The target is a YciI family protein from Streptomyces.

Target sequence: MKVVNLAKYVDSPEKVEEVRPAHRQYMAELLDKRQLIVGGPYEDDSGALFIYDVDSLSDAEDIVSADPYKTSGVWESYELKPWQVIKAEPAPNWY

Starting binder sequence: SHIREGEEILREVKEKYAEIFRGGTLSESQIREILRDFVRRYKEVLDEREKREVEASLPYAIEEGLKLAKDPEKFLRSAMAILVYPW

The two are predicted to dock like this:
């Protein structure tokens, strides 16, 4: 199943930057496990969106709970939504 | 963002160390050398704040890279994720 994470940063760009190296390592681990489909910060740097590939919502909650941005408090809030994928292009150009 | 520049530099580093990568398993000293060489090259396209951020990320990239010594393709993907992508 696909689960969307809609995360909002605390109003502290310094804290986001300080924790980002640890968060990046965690992202690499999720990619290796094929649990992260796509992710990145919003264009206004107010937060980030991630899409997880997991077996349940509980698995997505476990992933979020271990994220350095979660444990350090960089995410002021987040919301997990199970997501129905209707259409995806075979070779998208994301950037 | 410097994703495209990072991808180009990764290709250059992959070419420079091609014989090591064809060997299939990376030593600890090779992992450290490759990642330091990548950061040295990548810093040339960064501003001062970005340089400090990639320097702070390097220890994490080495730590993850050491776990991936037997899989050069996963090693290279982890380097991009930790050193380049602005997650």
């Amino acid at each position: 199943m696909k689960v969307v994470n809609l995360a909002k940063y605390v109003d502290s760009p310094e804290k986001v930057e300080e924790v980002r190296p640890a968060h990046r390592q965690y992202m690499a681990e999720l990619l290796d496990k094929r649990q992260l489909i796509v992710g990145g910060p919003y264009e206004d740097d107010s937060g980030a969106l991630f899409i997880y590939d997991v077996d349940s919502l509980s698995d997505a909650e476990d992933i979020v709970s271990a994220d350095p941005y979660k444990t350090s408090g960089v995410w002021e809030s987040y919301e997990l939504k199970p997501w129905q994928v209707i259409k995806a292009e075979p070779a998208p150009n994301w950037y | 963002s410097h994703i495209r520049e990072g991808e180009e530099i990764l290709r250059e580093v992959k070419e420079k160390y091609a014989e090591i990568f064809r060997g299939g398993t990376l030593s600890e000293s090779q992992i450290r050398e490759i990642l330091r060489d990548f950061v040295r090259r990548y810093k040339e396209v960064l501003d001062e704040r970005e340089k400090r951020e990639v320097e702070a990320s390097l220890p994490y990239a080495i730590e993850e890279g050491l776990k991936l010594a037997k899989d050069p393709e996963k090693f290279l993907r982890s380097a991009m994720a930790i050193l380049v992508y602005p997650w």

Every structure and every change in binding described here is predicted, and none has been measured.

## Design 1

How would you describe the impact on binding of the binder edits Glu7→Asp, Glu64→Val and Ala81→Leu? Strongly negative, by prediction, so the starting binder remains the best design so far.

In that binder, Glu7 hydrogen-bonds to the target's Tyr95, Glu64 hydrogen-bonds to its Gln25, and Ala81 rests against its Ala28. The variant has no reliable modelled placement. Shorter reach, a lost polar group or added bulk could each be responsible.

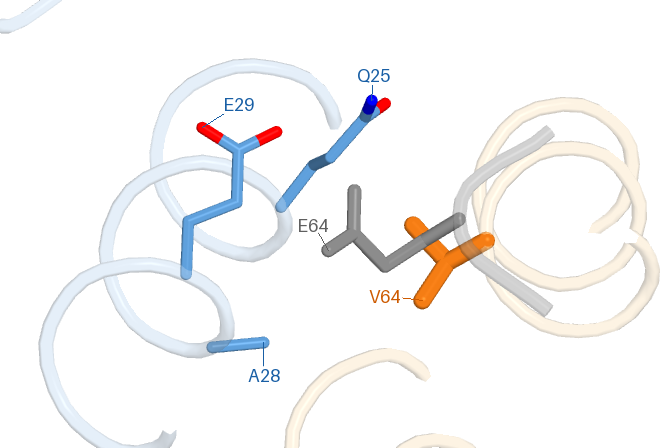
Glu64→Val near the target's Gln25, Ala28 and Glu29, with the old side chain gray, the new one orange and target residues blue. In every panel, a dashed line is a polar contact in that particular model; the description keeps to bonds found in a majority of the models.

## Design 2

Do Glu53→Asp, Lys74→Glu and Pro86→Phe undermine what the best design so far does well? Yes, predicted binding falls sharply.

The binder's Glu53 and Lys74 form salt bridges with the target's Arg20 and Asp32, respectively, while Pro86 only grazes the target. No convincing complex emerges after the edits. Placing a negative charge opposite Asp32 is a plausible cause, though it is not tested alone.

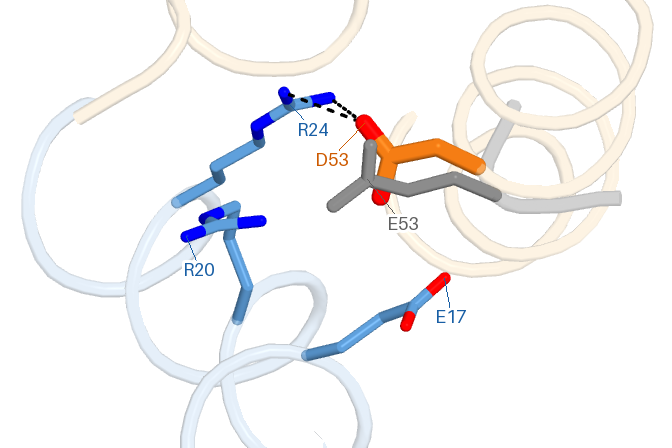
Glu53→Asp beside the target's Glu17, Arg20 and Arg24.

## Design 3

Would the Glu64→Met variant be preferred over the best design so far? No, it is expected to bind less well.

On binder helix 3, Glu64 hydrogen-bonds to the target's Gln25, despite lying near the like-charged Glu29. Methionine cannot replace that bond and instead lies against the target's Ala28, Glu29 and Asp32. The binder also loses its Glu63 and Glu7 hydrogen bonds and its Lys67 salt bridge. This polar network seems worth more than the new packing.

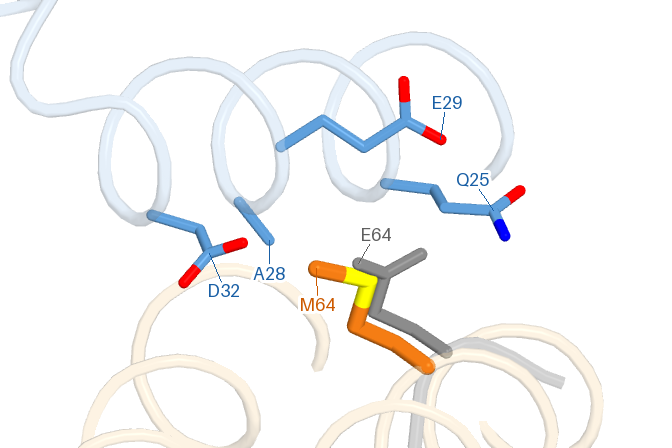
Glu64→Met with the target's Gln25, Ala28, Glu29 and Asp32.

## Design 4

Does Ile82→Asp make this a weaker binder? Yes, much weaker in the prediction.

Ile82, on binder helix 4, nestles against the target's Arg24, Gln25 and Ala28. With aspartate, no dependable binding arrangement is found. Even near an arginine, burying a charge in place of a hydrocarbon side chain is probably costly.

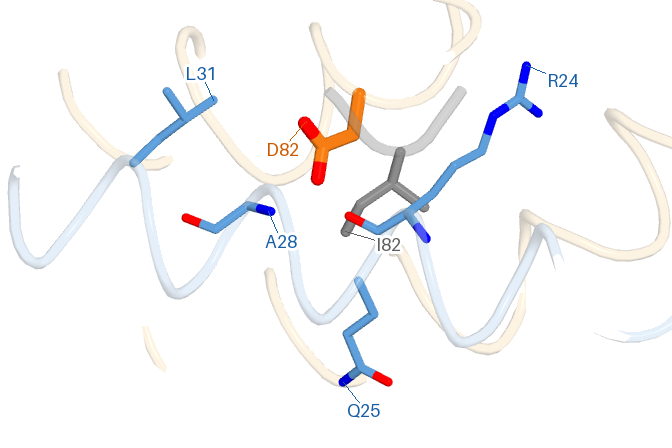
Ile82→Asp, with the variant overlaid on the earlier design's pose, near the target's Arg24, Gln25, Ala28 and Leu31.

## Design 5

How would you describe the impact of Ala56→Val on binding? Negligible, according to the prediction, and the edit is not kept.

Ala56, on binder helix 3, just brushes the target's Pro21. Valine packs against that ring, but neighbouring binder residue Ser57 loses its hydrogen bond to the target's Arg24. The gain and loss may cancel.

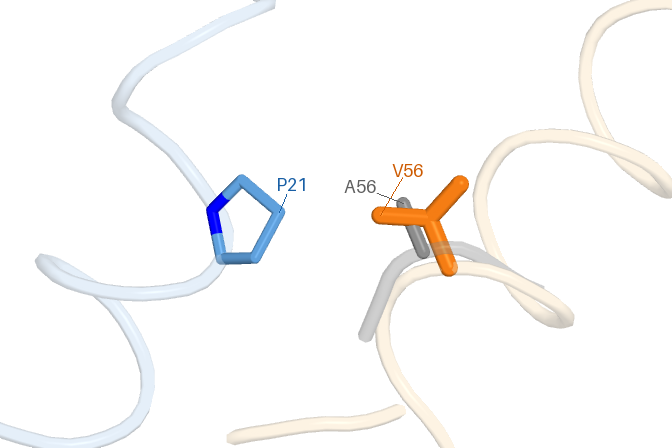
Ala56→Val next to the target's Pro21.

## Design 6

Does Glu63→Asp undermine what the best design so far does well? No, it improves predicted binding, and this becomes the best design so far.

Both side chains hydrogen-bond from binder helix 3 to the target's Gln25, so the contacts alone do not explain the gain. Aspartate keeps the charge on a shorter arm and may give up less freedom when it binds.

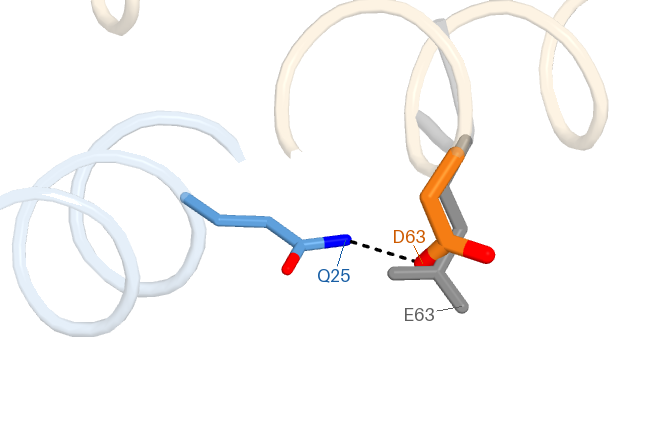
Glu63→Asp beside the target's Gln25.

## Design 7

Would a variant with Val45→Ile, Pro59→Lys and Glu64→Met be preferred over the best design so far? No, its computed binding is far poorer.

Binder positions 45 and 59 make no lasting target contact before or after. Met64 again gives up the hydrogen bond to the target's Gln25 and leans on Ala28 and Glu29. The binder's Asp63 also lets go of Gln25, and its Ile82 of Arg24. This resembles the effect of Glu64→Met alone, though the other edits may contribute indirectly.

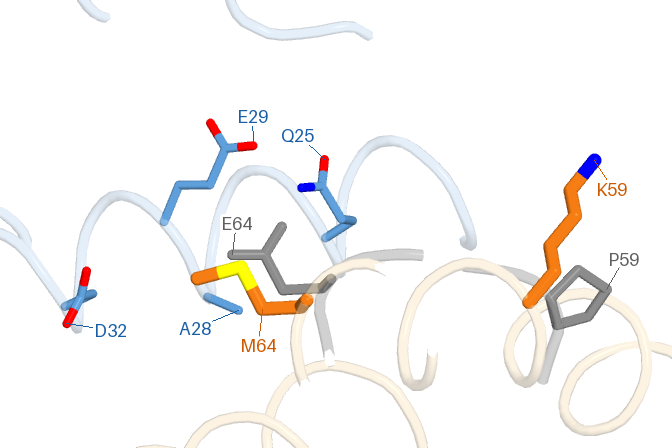
Glu64→Met and Pro59→Lys with the target's Gln25, Ala28, Glu29 and Asp32.

## Design 8

Do Arg4→Leu, Glu53→Met and Ile82→Val make this a weaker binder? No, a stronger one by prediction, and all three carry forward in the best design so far.

On binder helix 1, Leu4 packs against the target's Tyr95, replacing a hydrogen bond from Arg4 to the target's Asn93. On helix 3, Met53 gives up a salt bridge with the target's Arg20 to lie across Glu17, Arg20, Pro21 and Arg24. Val82 packs less widely than isoleucine but gains a backbone hydrogen bond to the target's Arg24. This design alone cannot divide the credit.

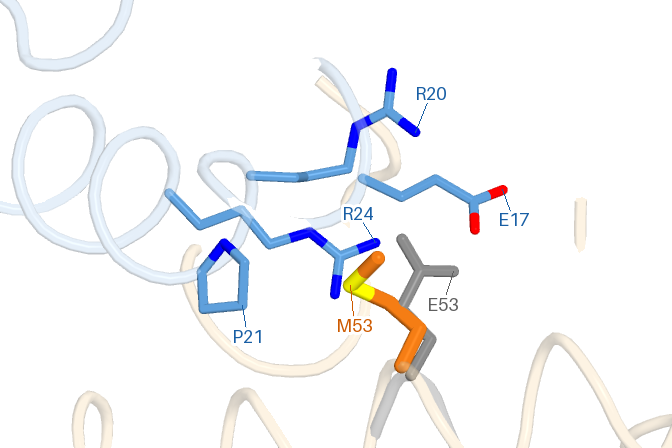
Glu53→Met among the target's Glu17, Arg20, Pro21 and Arg24.

## Design 9

How would you describe the impact of Val82→Met, Tyr85→Phe and Trp87→Phe on binding? Heavily negative, the modelling suggests.

The binder's Val82 and Tyr85 both make backbone hydrogen bonds to the target's Arg24. Its terminal Trp87 sits among the target's Arg24, Met27, Leu31, Leu36 and Gly39. The variant cannot be placed with confidence. Phenylalanine may underfill that largely nonpolar site, but any of the edits could be responsible.

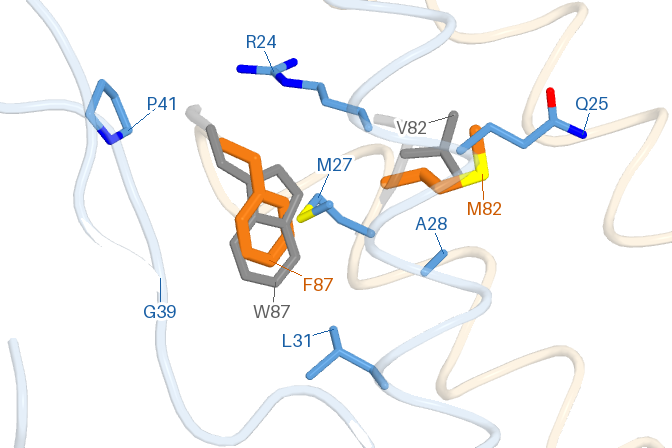
Trp87→Phe and Val82→Met near the target's Arg24, Gln25, Met27, Ala28, Leu31, Gly39 and Pro41.

## Design 10

Does Tyr85→Phe alone undermine what the best design so far does well? Yes, severely, as modelled.

Tyr85, in the binder's tail, hydrogen-bonds to the target's Arg24 through the backbone, which phenylalanine could also do. Yet removing the hydroxyl leaves no trustworthy complex, a loss that this contact does not explain.

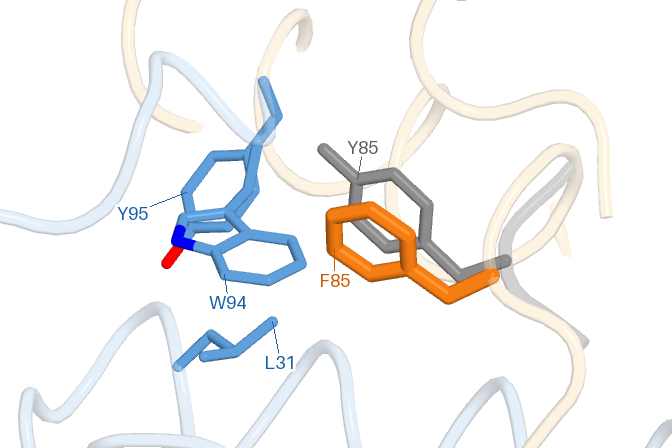
Tyr85→Phe with the target's Leu31, Trp94 and Tyr95.

## Design 11

Would a variant with Ser57→Met, Asp63→Gln and Glu64→Gln be preferred over the best design so far? No, it is predicted to bind far less well.

Along binder helix 3, Ser57 hydrogen-bonds to the target's Arg24, and Asp63 and Glu64 to its Gln25. The variant has no clear position on the target. Methionine removes the serine hydroxyl, and the glutamines remove negative charge, but their effects cannot be separated.

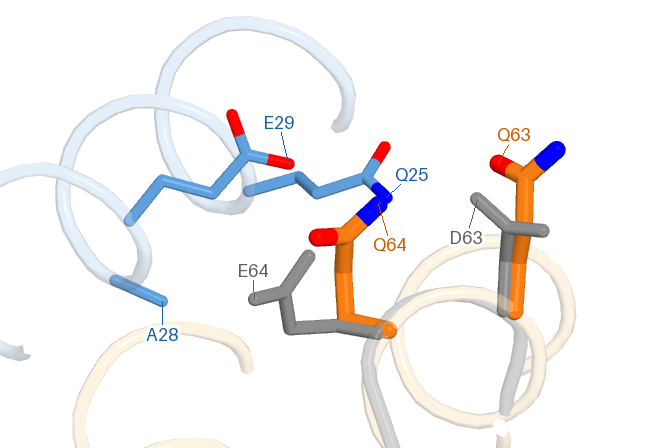
Glu64→Gln and Asp63→Gln, with the variant overlaid on the earlier design's pose, near the target's Gln25, Ala28 and Glu29.

## Design 12

Do Ile3→Gln, Met53→Asp and Lys67→Glu make this a weaker binder? Yes, the expected loss is large.

The binder's Ile3 packs against the target's Tyr95, Met53 covers the patch around its Pro21, and Lys67 pairs with its Glu29. No credible complex is found for the variant. The edits make nonpolar contacts polar and set acid against acid, so each is a possible cause.

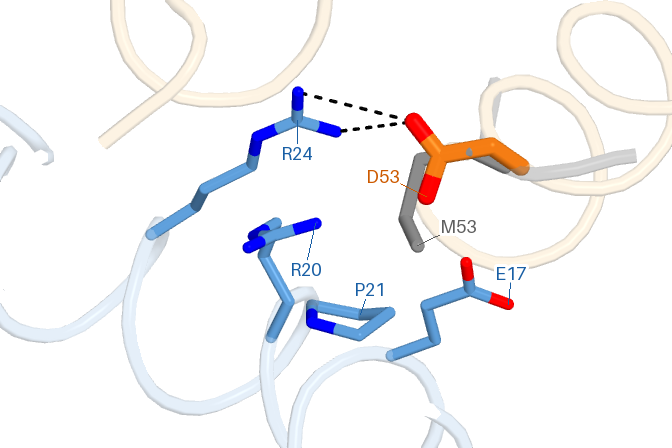
Met53→Asp beside the target's Glu17, Arg20, Pro21 and Arg24.

## Design 13

How would you describe the impact of Met53→Glu on binding? Strongly negative, in the prediction.

Glutamate restores the salt bridge to the target's Arg20, but sits near its like-charged Glu17 and gives up methionine's broad packing. The binder's Val82 also loses its backbone hydrogen bond to the target's Arg24. This single reversal suggests that Met53 contributes to the gain in design 8. Though charged, the patch offers a proline ring and side-chain carbons that a flexible nonpolar residue can cover.

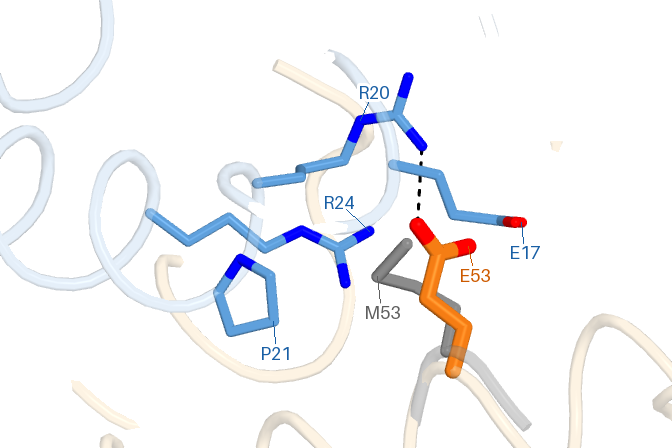
Met53→Glu among the target's Glu17, Arg20, Pro21 and Arg24.

## Design 14

Does Tyr60→Val undermine what the best design so far does well? Yes, computed binding drops steeply.

Tyr60, on binder helix 3, spreads over the target's Pro21, Ala22 and Gln25. With valine, the binder has no reliable placement. Valine is probably too small to cover this stretch of helix, and its branched shape is also less suited to the binder's own helix.

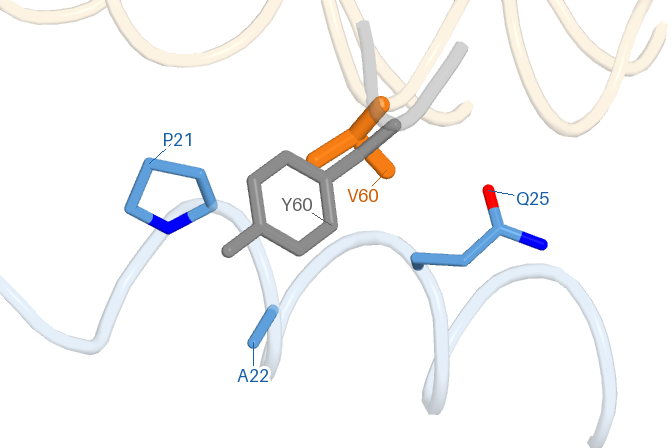
Tyr60→Val facing the target's Pro21, Ala22 and Gln25.

## Design 15

Would the Asp63→Asn variant be preferred over the best design so far? No, its predicted binding is much weaker.

The binder's Asp63 hydrogen-bonds to the target's Gln25, whereas the similarly sized asparagine hardly reaches it. Neighbouring Glu64 also loses its hold on the target's Gln25 and Glu29, touching Ala28 instead. Since both glutamate and aspartate at position 63 keep the bond, a charged acceptor appears to matter.

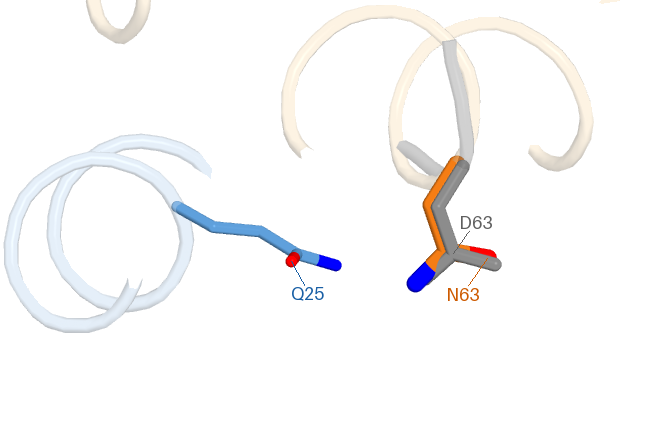
Asp63→Asn beside the target's Gln25.

## Design 16

Do Ala81→Gln, Tyr85→Phe and Pro86→Val make this a weaker binder? Yes, far weaker as modelled.

The binder's Gln81 extends alanine's contact with the target's Ala28 to Leu31, Val86 packs against the target's Arg20, and Phe85 keeps the backbone bond to its Arg24. Meanwhile the binder's Leu4 loses the target's Tyr95. The new contacts do not account for the drop, but Tyr85→Phe is a likely contributor, given its effect alone.

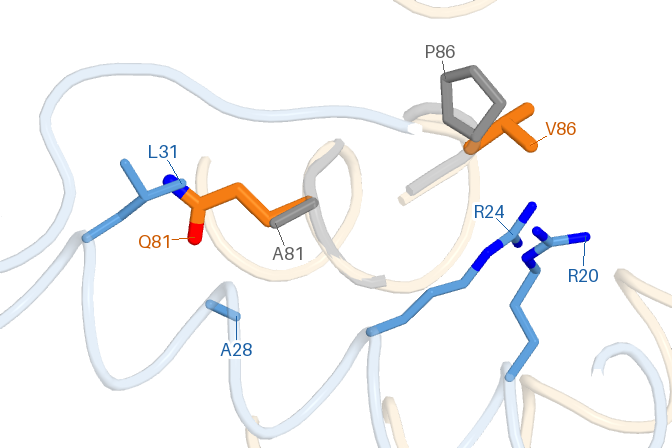
Ala81→Gln and Pro86→Val with the target's Arg20, Arg24, Ala28 and Leu31.

## Design 17

How would you describe the impact of Tyr85→Asp on binding? Very negative, by prediction.

In the binder's tail, Tyr85 makes a backbone hydrogen bond to the target's Arg24, but aspartate yields no convincing complex. As phenylalanine also fares badly, neither a ring nor polarity seems sufficient alone. The whole tyrosine side chain may help position the tail.

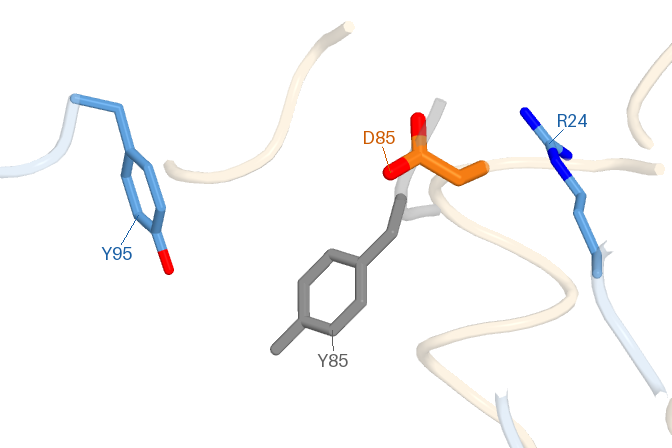
Tyr85→Asp, with the variant overlaid on the earlier design's pose, near the target's Arg24 and Tyr95.

## Design 18

Does Lys67→Leu undermine what the best design so far does well? Yes, the predicted loss is large.

Lys67, on binder helix 3, forms a salt bridge with the target's Glu29. Leucine cannot, and no dependable complex is found. The lysine may also offset repulsion between Glu29 and the binder's nearby Glu64.

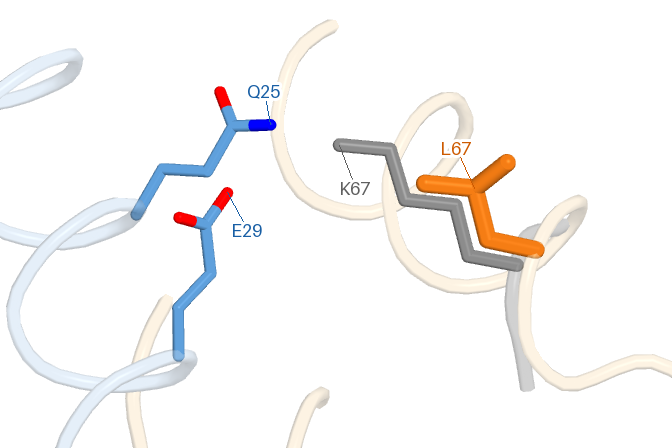
Lys67→Leu near the target's Gln25 and Glu29.

## The best design overall

Design 8 is the best overall. It carries Arg4→Leu, Glu53→Met, Glu63→Asp and Ile82→Val, and is predicted to bind far better than the starting binder, through a confidently modelled interface.

Final binder sequence: SHILEGEEILREVKEKYAEIFRGGTLSESQIREILRDFVRRYKEVLDEREKRMVEASLPYAIDEGLKLAKDPEKFLRSAMAVLVYPW

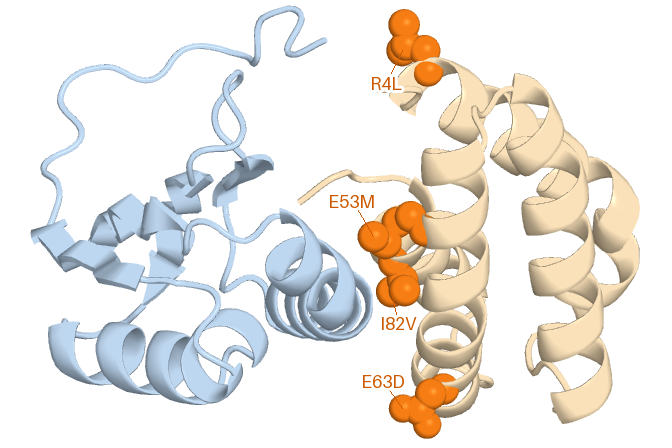
The whole final complex, with the target pale blue, the binder pale orange and the side chains that differ from the start as orange spheres.

## What this target wants from a binder

The predictions favor a binder that follows the target's helical surface from Glu17 to Asp32. Around the target's Pro21, they favor broad packing from a flexible nonpolar Met53 and an aromatic Tyr60. At its Gln25 they favor acidic hydrogen-bond acceptors, Asp63 and Glu64, with a positive Lys67 facing its Glu29. They also favor a nonpolar residue at binder position 82, against the target's Arg24, and tyrosine at 85.

Other features of the best design are not tested by single edits. Binder Trp87 fills the site by the target's Met27, Leu31 and Leu36, while Ile3, Leu4 and Glu7 hold its Tyr95. Binder Arg49, Ser57 and Lys74 give polar partners to the target's Glu17, Arg24 and Asp32, respectively.

The predictions argue against acids at binder positions 53 and 82, a small side chain at 60, removing the charge at 63, 64 or 67, and replacing Tyr85, even with phenylalanine.